Target, an ATP-binding protein from Bacteroidota: MPNKMSLQFGASTENLPIIRHFVQTHLRPIVADSLKVNQITVAIEELCANSILHANKEDPEKELRLELRLQGHTLHIYLYDPAPPYDLHAYPQEPRLLRADTNRPGGFGIYLIRRLIDRIDIRRRKGGSSVYHLVKELAP

Starting design, an 87-residue minibinder: MTIEDLFRRYGGDPGVRRILDALGEEHLEVVAEIVARLERRKGRRITIEDKYAVLEKFLLSYSEFESLEDFVDAVSRLVDLIERRRR

Folding the sequences together gives this model.
């Protein structure tokens, strides 16, 4: 079984169901808890949706790449984004629904990424693009 | 009452829709039952904010509970906290 899977897509929200299917298809055989598959899927979709909508302004000429790598029991998720990085750590630590004064769009949004993922690194690449590196432990 | 009826009015939020799509029909039926039990216990409908909180808690932690009833107990206390803080 390959330890690296990759999907390239344009910055269009029409690609979000394709991204969901890609993630679910590759995780279901290796993650026994279906709710954990759902958690990871939501986190990846929210990350991709934010990049599509806000960073790249739904420009289908902008190409992104999602990469999943499994190292032992650790899932590594990379999103290669042509846009400059935005700071996921600037989002609230409490659930959006408990914050009366939040005006950020996107429902459960980016704060769920921080709740569902064990580690997040954000790097700016040469040329101004960005890489989001999410780490999730799959073992108990 | 169908799962879609439960969230139809408020399932237009893109983040909520993505969660609903990821969970699939079986888990959504469980969430609908949880909301129904919660409303019966409280003797009233819960707010959209309460429903989102239940959905979020379900996604984050439902598998950690031994039974649906234990989860309903926990979210009942969560909803009470949310509503107290909103005053």
């Amino acid at each position: 079984m390959p330890n690296k899977m990759s999907l390239q897509f344009g910055a269009s929200t029409e690609n979000l169901p394709i991204i969901r299917h890609f993630v679910q298809t590759h995780l279901r055989p290796i993650v026994a808890d279906s709710l954990k598959v759902n958690q990871i899927t939501v986190a990846i979709e929210e990350l991709c949706a934010n990049s599509i909508l806000h960073a790249n302004k739904e420009d289908p000429e902008k190409e992104l790449r999602l990469e999943l790598r499994l190292q032992g029991h650790t899932l590594h998720i990379y999103l290669y984004d042509p846009a400059p990085p935005y700071d996921l750590h600037a989002y609230p630590q409490e659930p959006r629904l408990l914050r009366a004064d939040t005006n950020r769009p996107g429902g459960f949004g980016i704060y769920l990424i921080r709740r569902l993922i064990d580690r997040i690194d954000i790097r700016r690449r040469k040329g101004g693009s960005s890489v989001y590196h999410l780490v999730k432990e799959l073992a108990p | 009452m169908t799962i879609e009826d439960l969230f139809r009015r408020y399932g237009g939020d893109p983040g909520v829709r993505r969660i609903l799509d990821a969970l699939g029909e079986e888990h959504l039926e469980v969430v609908a039952e949880i909301v129904a039990r919660l409303e019966r216990r409280k003797g009233r409908r819960i707010t959209i904010e309460d429903k989102y909180a239940v959905l979020e808690k379900f996604l984050l932690s439902y598998s950690e509970f031994e039974s649906l009833e234990d989860f309903v107990d926990a979210v009942s206390r969560l909803v009470d906290l949310i509503e107290r803080r909103r005053r």

The site is largely helical. One stretch of the target offers L35, N38, Q39 and V42, followed by the acidic E45 and E46, with R20 and Q24 nearby. Another offers the hydrophobic L97, L98, F108, Y111, L112 and L116, mixed with arginines. The binder meets them mainly with its second and fourth helices.

All structures here are modeled, and every verdict on binding is a prediction drawn from them rather than a measurement. Each step edits the baseline, the best design so far, and is compared with it.

## Step 1: E56R

What does E56R do in the binder's fourth helix? It makes a far poorer predicted binder. E56 lies against the target's P95, F108 and Y111 and hydrogen-bonds to Y111, whereas the arginine variant cannot be placed reliably. Reversing the charge near the target's R115 may be the trouble.

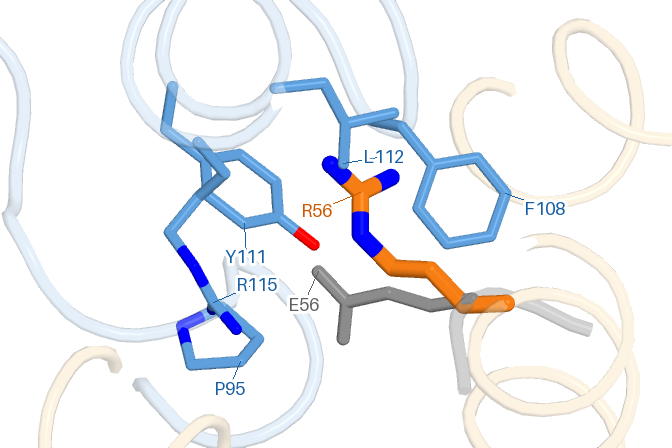
E56R laid onto the earlier pose near the target's F108, Y111 and R115, with the old side chain gray, the new one orange and target residues blue. Each close-up shows one of several predicted models, with close polar atoms joined by dashes; the text counts only contacts that most of the models share.

## Step 2: L55G

How does the neighboring edit L55G fare? It ranks far lower. The binder's L55 has no consistent contact with the target, yet with glycine the complex becomes uncertain. Glycine removes hydrophobic bulk and favors helices poorly, so the binder's own structure may suffer.

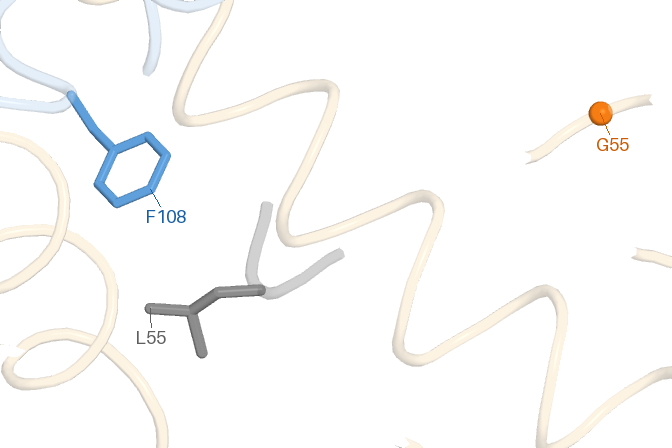
L55G laid onto the earlier pose, beside the target's F108.

## Step 3: A22Y

What follows from A22Y in the second helix? The design ranks about the same, and the baseline stays. The alanine only grazes the target, while tyrosine reaches its V42, F108 and L112 and hydrogen-bonds to its E46.

The binder also moves. Its R18 trades contact with the target's E45 for F108 and the backbone of R104, and its L23 gains a backbone hydrogen bond to the target's N38. Its I19 leaves the target's V42, and its D21 loses a salt bridge to the target's R20. Gains and losses seem to cancel.

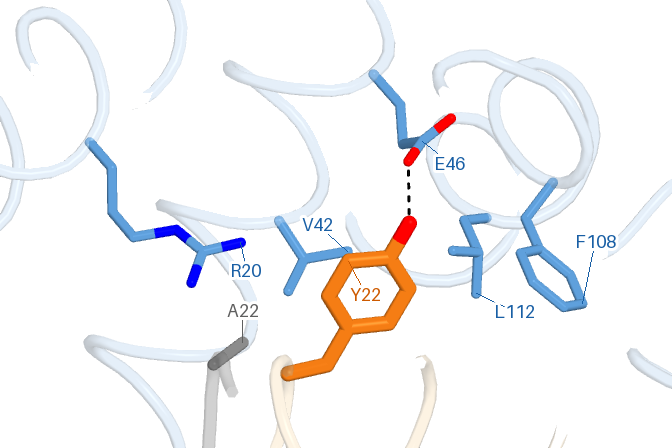
A22Y, with the old binder laid onto the new pose, near the target's V42, E46, F108 and L112.

## Step 4: E56N

What happens with E56N? It is predicted to bind worse. Glutamate's hydrogen bond to the target's Y111 and its packing there give way to an uncertain placement. Asparagine is shorter and neutral, so together with step 1 this suggests that negative charge, and perhaps reach, matters here.

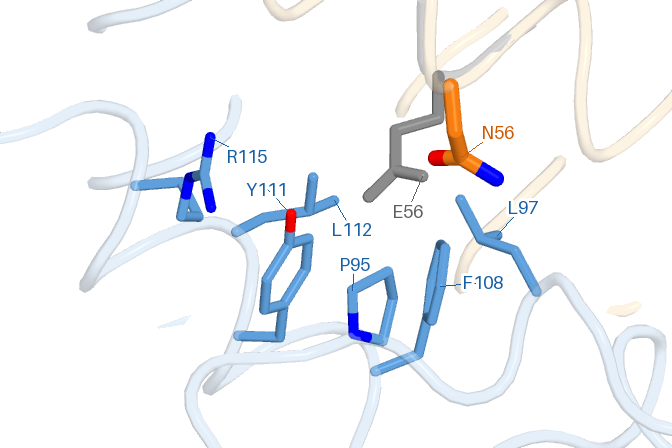
E56N near the target's P95, F108, Y111 and R115.

## Step 5: D50E and S61D

How do D50E and S61D do together in the fourth helix? The variant ranks higher and becomes the baseline. Neither position holds a lasting contact with the target, before or after. Elsewhere, the binder's L59 gains the target's L112, and its I82 loses the target's L98. Added negative charge might suit the arginine-rich part of the site, but the contacts give no clear reason, and neither edit can be credited alone.

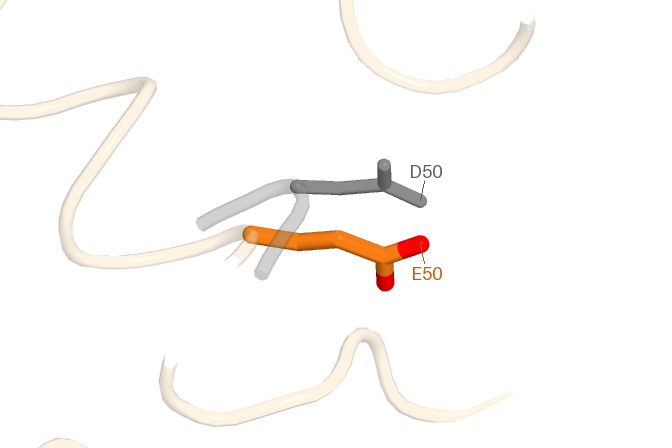
D50E, with no target residue close enough to draw.

## Step 6: H27G

What is the effect of H27G in the third helix? Predicted binding is far worse. The binder's H27 rests against the target's S34 and L35 and hydrogen-bonds to N38. Glycine can supply neither the ring nor that side-chain bond and may loosen the helix, which could explain why no dependable arrangement emerges.

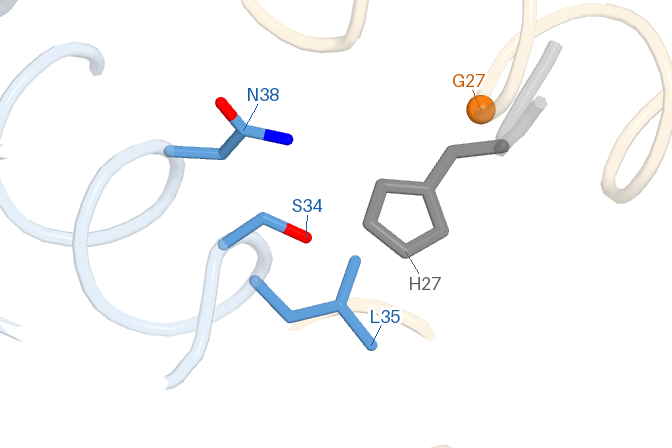
H27G beside the target's S34, L35 and N38.

## Step 7: R18H

Where does R18H, in the second helix, leave the design? It ranks lower. The binder's R18 lies along the target's E45 and A49 and forms a salt bridge with E46. Histidine still touches both glutamates but offers E46 only a hydrogen bond, and the binder's L59 loses the target's L112. A shorter, mostly neutral side chain probably suits this acidic patch less well.

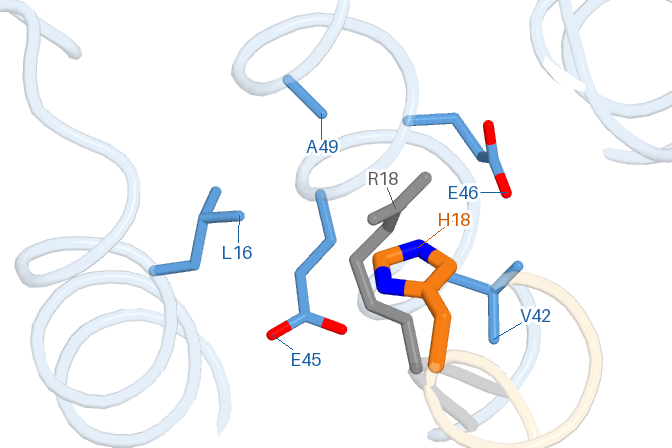
R18H near the target's E45, E46 and A49.

## Step 8: R18E and E56D

What comes of pairing R18E with E56D? The result is a far poorer predicted binder, with no trustworthy placement. R18E puts an acid where arginine paired with the target's E46, so repulsion is plausible. E56D keeps the charge but shortens a side chain that in this baseline only brushes the target's P95, R96, L112 and R115. Their separate effects are unknown.

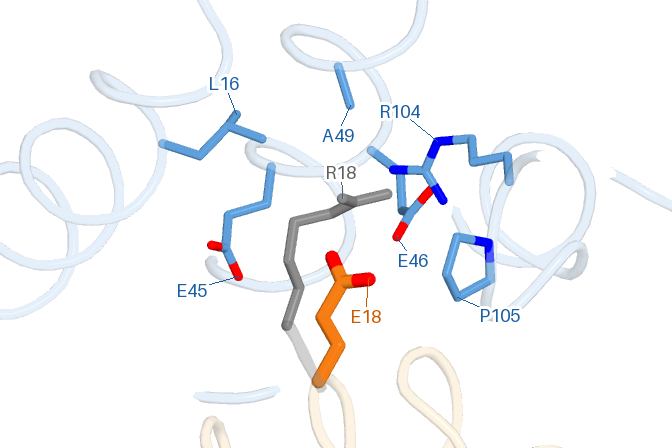
R18E near the target's E45, E46 and R104.

## Step 9: F58L

How does F58L play out in the fourth helix? It ranks far lower. The binder's F58 makes only glancing contact with the target's L35, yet leucine leaves the complex unresolved. That contact hardly explains the drop; the larger ring may support the binder's own packing.

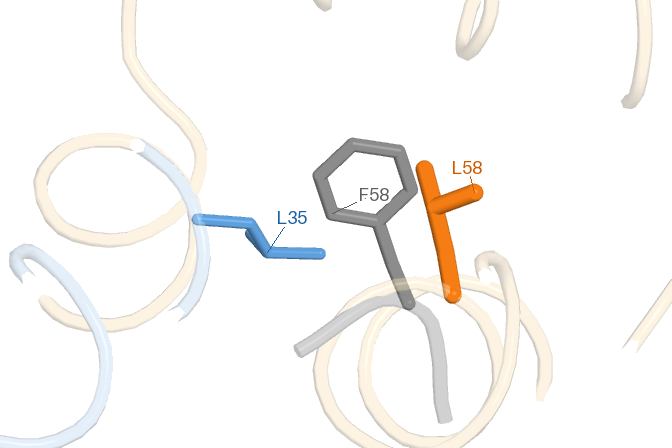
F58L beside the target's L35.

## Step 10: R18W

And R18W? It is predicted to bind far worse, and where it would sit is unclear. Tryptophan is bulky and uncharged, unable to replace arginine's salt bridge to the target's E46. Every replacement so far is consistent with a preference for positive charge here.

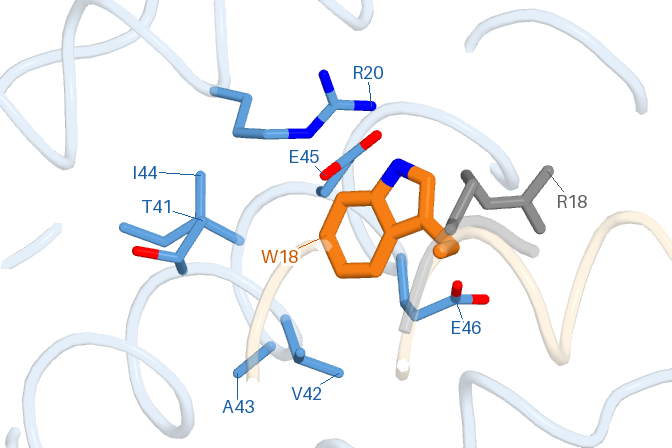
R18W laid onto the earlier pose, near the target's V42, E45 and E46.

## Step 11: E49F

What does E49F bring to the fourth helix? The ranking is essentially unchanged, so the baseline stays. The binder's E49 skims the target's T102 and N103, and phenylalanine finds no regular partner. At the edge of the interface, the ring apparently has nothing to bury itself against.

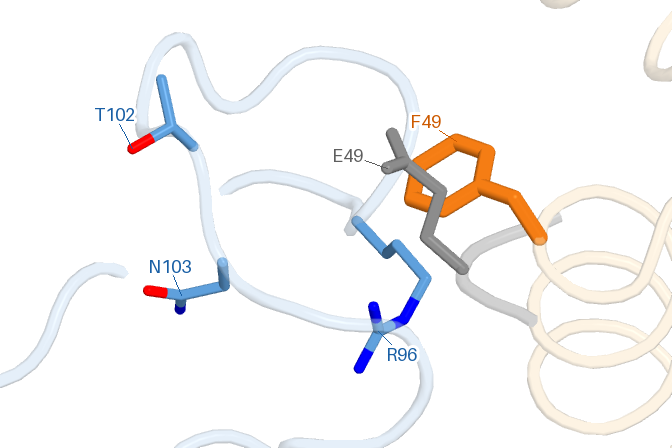
E49F near the target's R96, T102 and N103.

## Step 12: L23H

What about L23H, in the loop after the second helix? This is a far poorer predicted binder. The binder's L23 nestles against the target's N38, while the histidine variant has no reliable fit. Although N38 is polar, the space between the target's L35 and V42 may favor a nonpolar side chain over a polar ring.

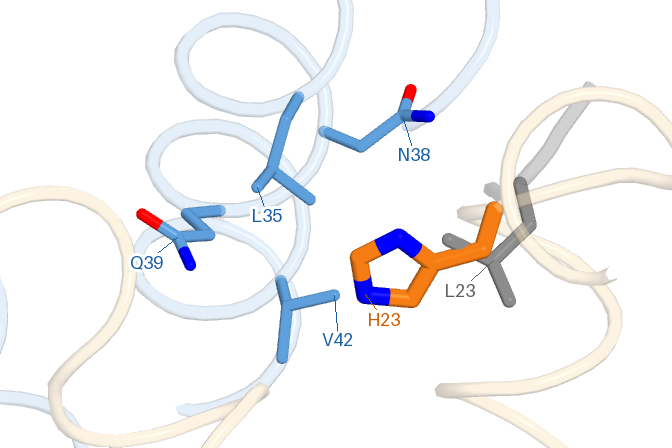
L23H among the target's L35, N38, Q39 and V42.

## Step 13: I19V

How does I19V do in the second helix? It is predicted to bind better and is carried forward. The binder's I19 contacts the target's V42 and L112; valine keeps V42 and meets F108 instead of L112. The binder's L59 also loses that leucine. Valine remains hydrophobic but is one carbon smaller, which may let the helix sit more comfortably on this patch.

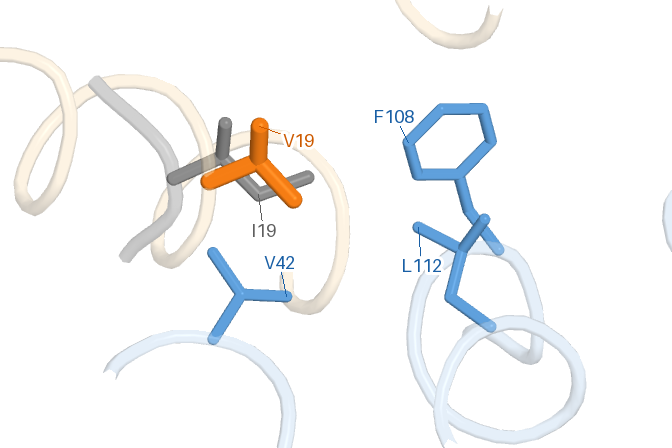
I19V near the target's V42, F108 and L112.

## Step 14: K51M

What changes with K51M in the fourth helix? The design ranks far higher and becomes the baseline. Neither lysine nor methionine keeps up a contact with the target. Nearby, the binder's Y52 gains the target's G107 and its A53 gains L97. The binder's V16, A22 and E56 lose contact with the target's F108, T41 and L112, respectively.

The benefit therefore looks indirect. Methionine may pack better within the binder, or removing a positive charge may ease the approach to the target's arginines.

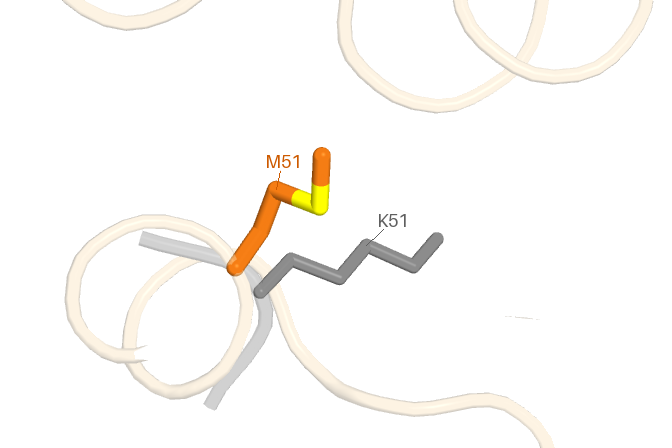
K51M, with the old binder laid onto the new pose and no target residue close enough to draw.

## Step 15: Y62M and S63L

How do Y62M and S63L fare together at the end of the fourth helix? They give a far poorer predicted binder. Both original residues lightly touch the target's L35, and the variant cannot be positioned with confidence. Losing a ring or adding bulk could disturb the binder, but the contacts do not say which edit matters.

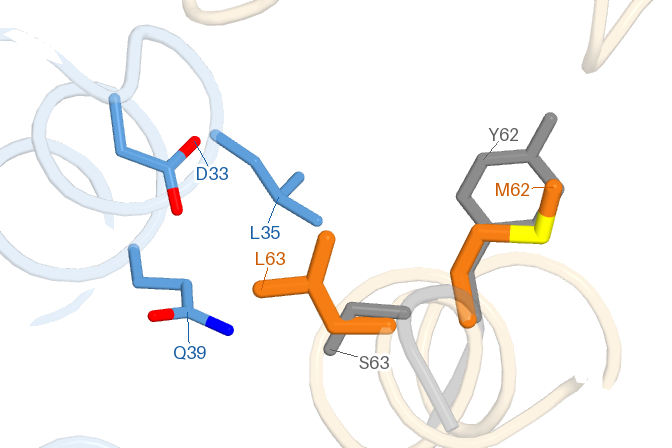
Y62M and S63L laid onto the earlier pose, near the target's D33, L35 and Q39.

## Step 16: E26D

What results from E26D in the third helix? It ranks level with the baseline and is not kept. The binder's E26 just reaches the target's S34, and the shorter aspartate makes no persistent contact. The charge is preserved, and that marginal touch seems to count for little.

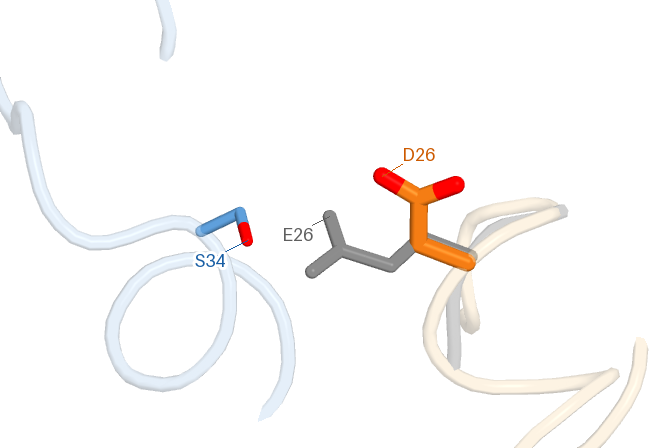
E26D beside the target's S34.

## Step 17: R18H and A22V

What happens when R18H comes with A22V? The pair is predicted to bind worse. Valine keeps alanine's backbone hydrogen bond to the target's Q24 and adds packing against its R20, N38, T41 and V42. Histidine touches the target's V42 and hydrogen-bonds to E45, but arginine's salt bridge to E46 is gone. Step 7 makes that loss the likelier cause, though valine's own effect is not isolated.

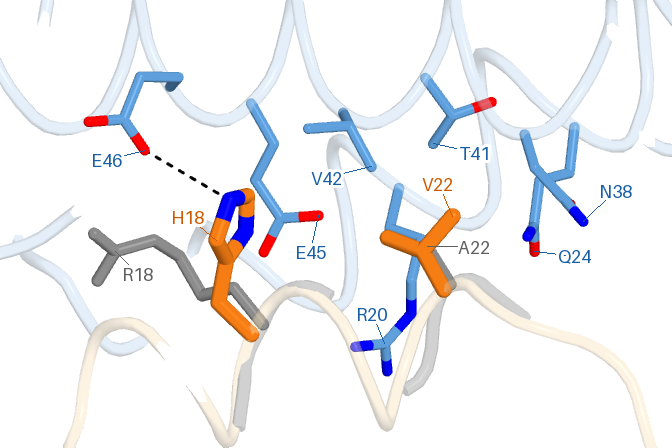
A22V and R18H near the target's R20, Q24, V42, E45 and E46.

## Step 18: L55W

How does L55W turn out? It ranks far lower. In this baseline the binder's L55 leans on the target's F108, and so does tryptophan, so the contacts do not explain the result. Since glycine also fares badly, the position may need a hydrophobic side chain of about leucine's size.

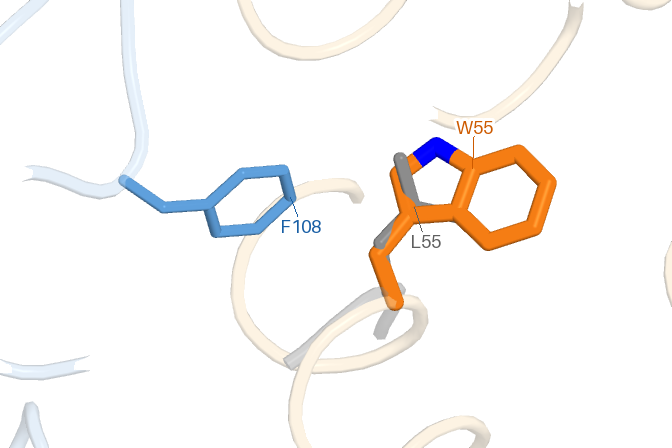
L55W beside the target's F108.

## The resulting design

The best design comes from step 14 and carries I19V, D50E, K51M and S61D. It is a far better predicted binder than the start, with a confidently modeled interface.

Final sequence: MTIEDLFRRYGGDPGVRRVLDALGEEHLEVVAEIVARLERRKGRRITIEEMYAVLEKFLLDYSEFESLEDFVDAVSRLVDLIERRRR

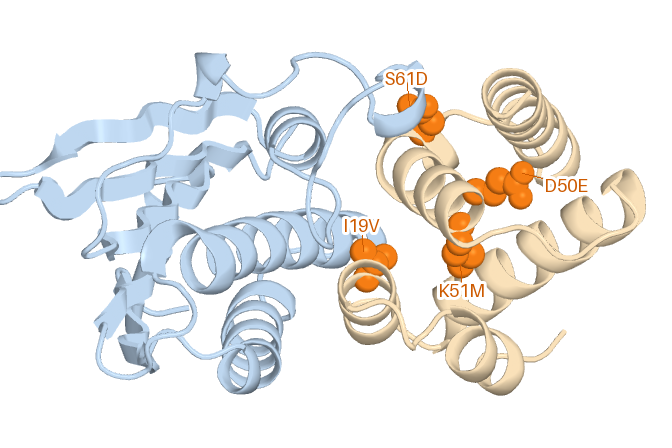
The whole final complex, with the target pale blue, the binder pale orange and side chains that differ from the start as orange spheres.

## What this target wants

At the polar part of the site, the predictions favor arginine at binder position 18, paired with the target's E46, and histidine at 27 and leucine at 23, both against the target's N38. The binder's D21 adds a salt bridge to the target's R20.

Around the target's V42 and F108, they favor moderate hydrophobic bulk: valine at binder position 19 and leucine at 55. Glutamate is preferred at 56, by the target's Y111, and phenylalanine at 58, by its L35. The model also has the binder's Y52 at the target's G107, L59 at Q39 and V42, L60 at L112 and L116, and A53, L78, I82 and R85 around L97, though none of these is edited.

Away from direct contact, the predictions favor methionine at binder position 51 and the E50 and D61 pair. They argue against removing the positive charge at 18 or the negative charge at 56, glycine at 27 or 55, tryptophan at 55, histidine at 23, leucine at 58, and Y62M with S63L. Extra contacts alone, as with tyrosine at 22, need not improve predicted binding.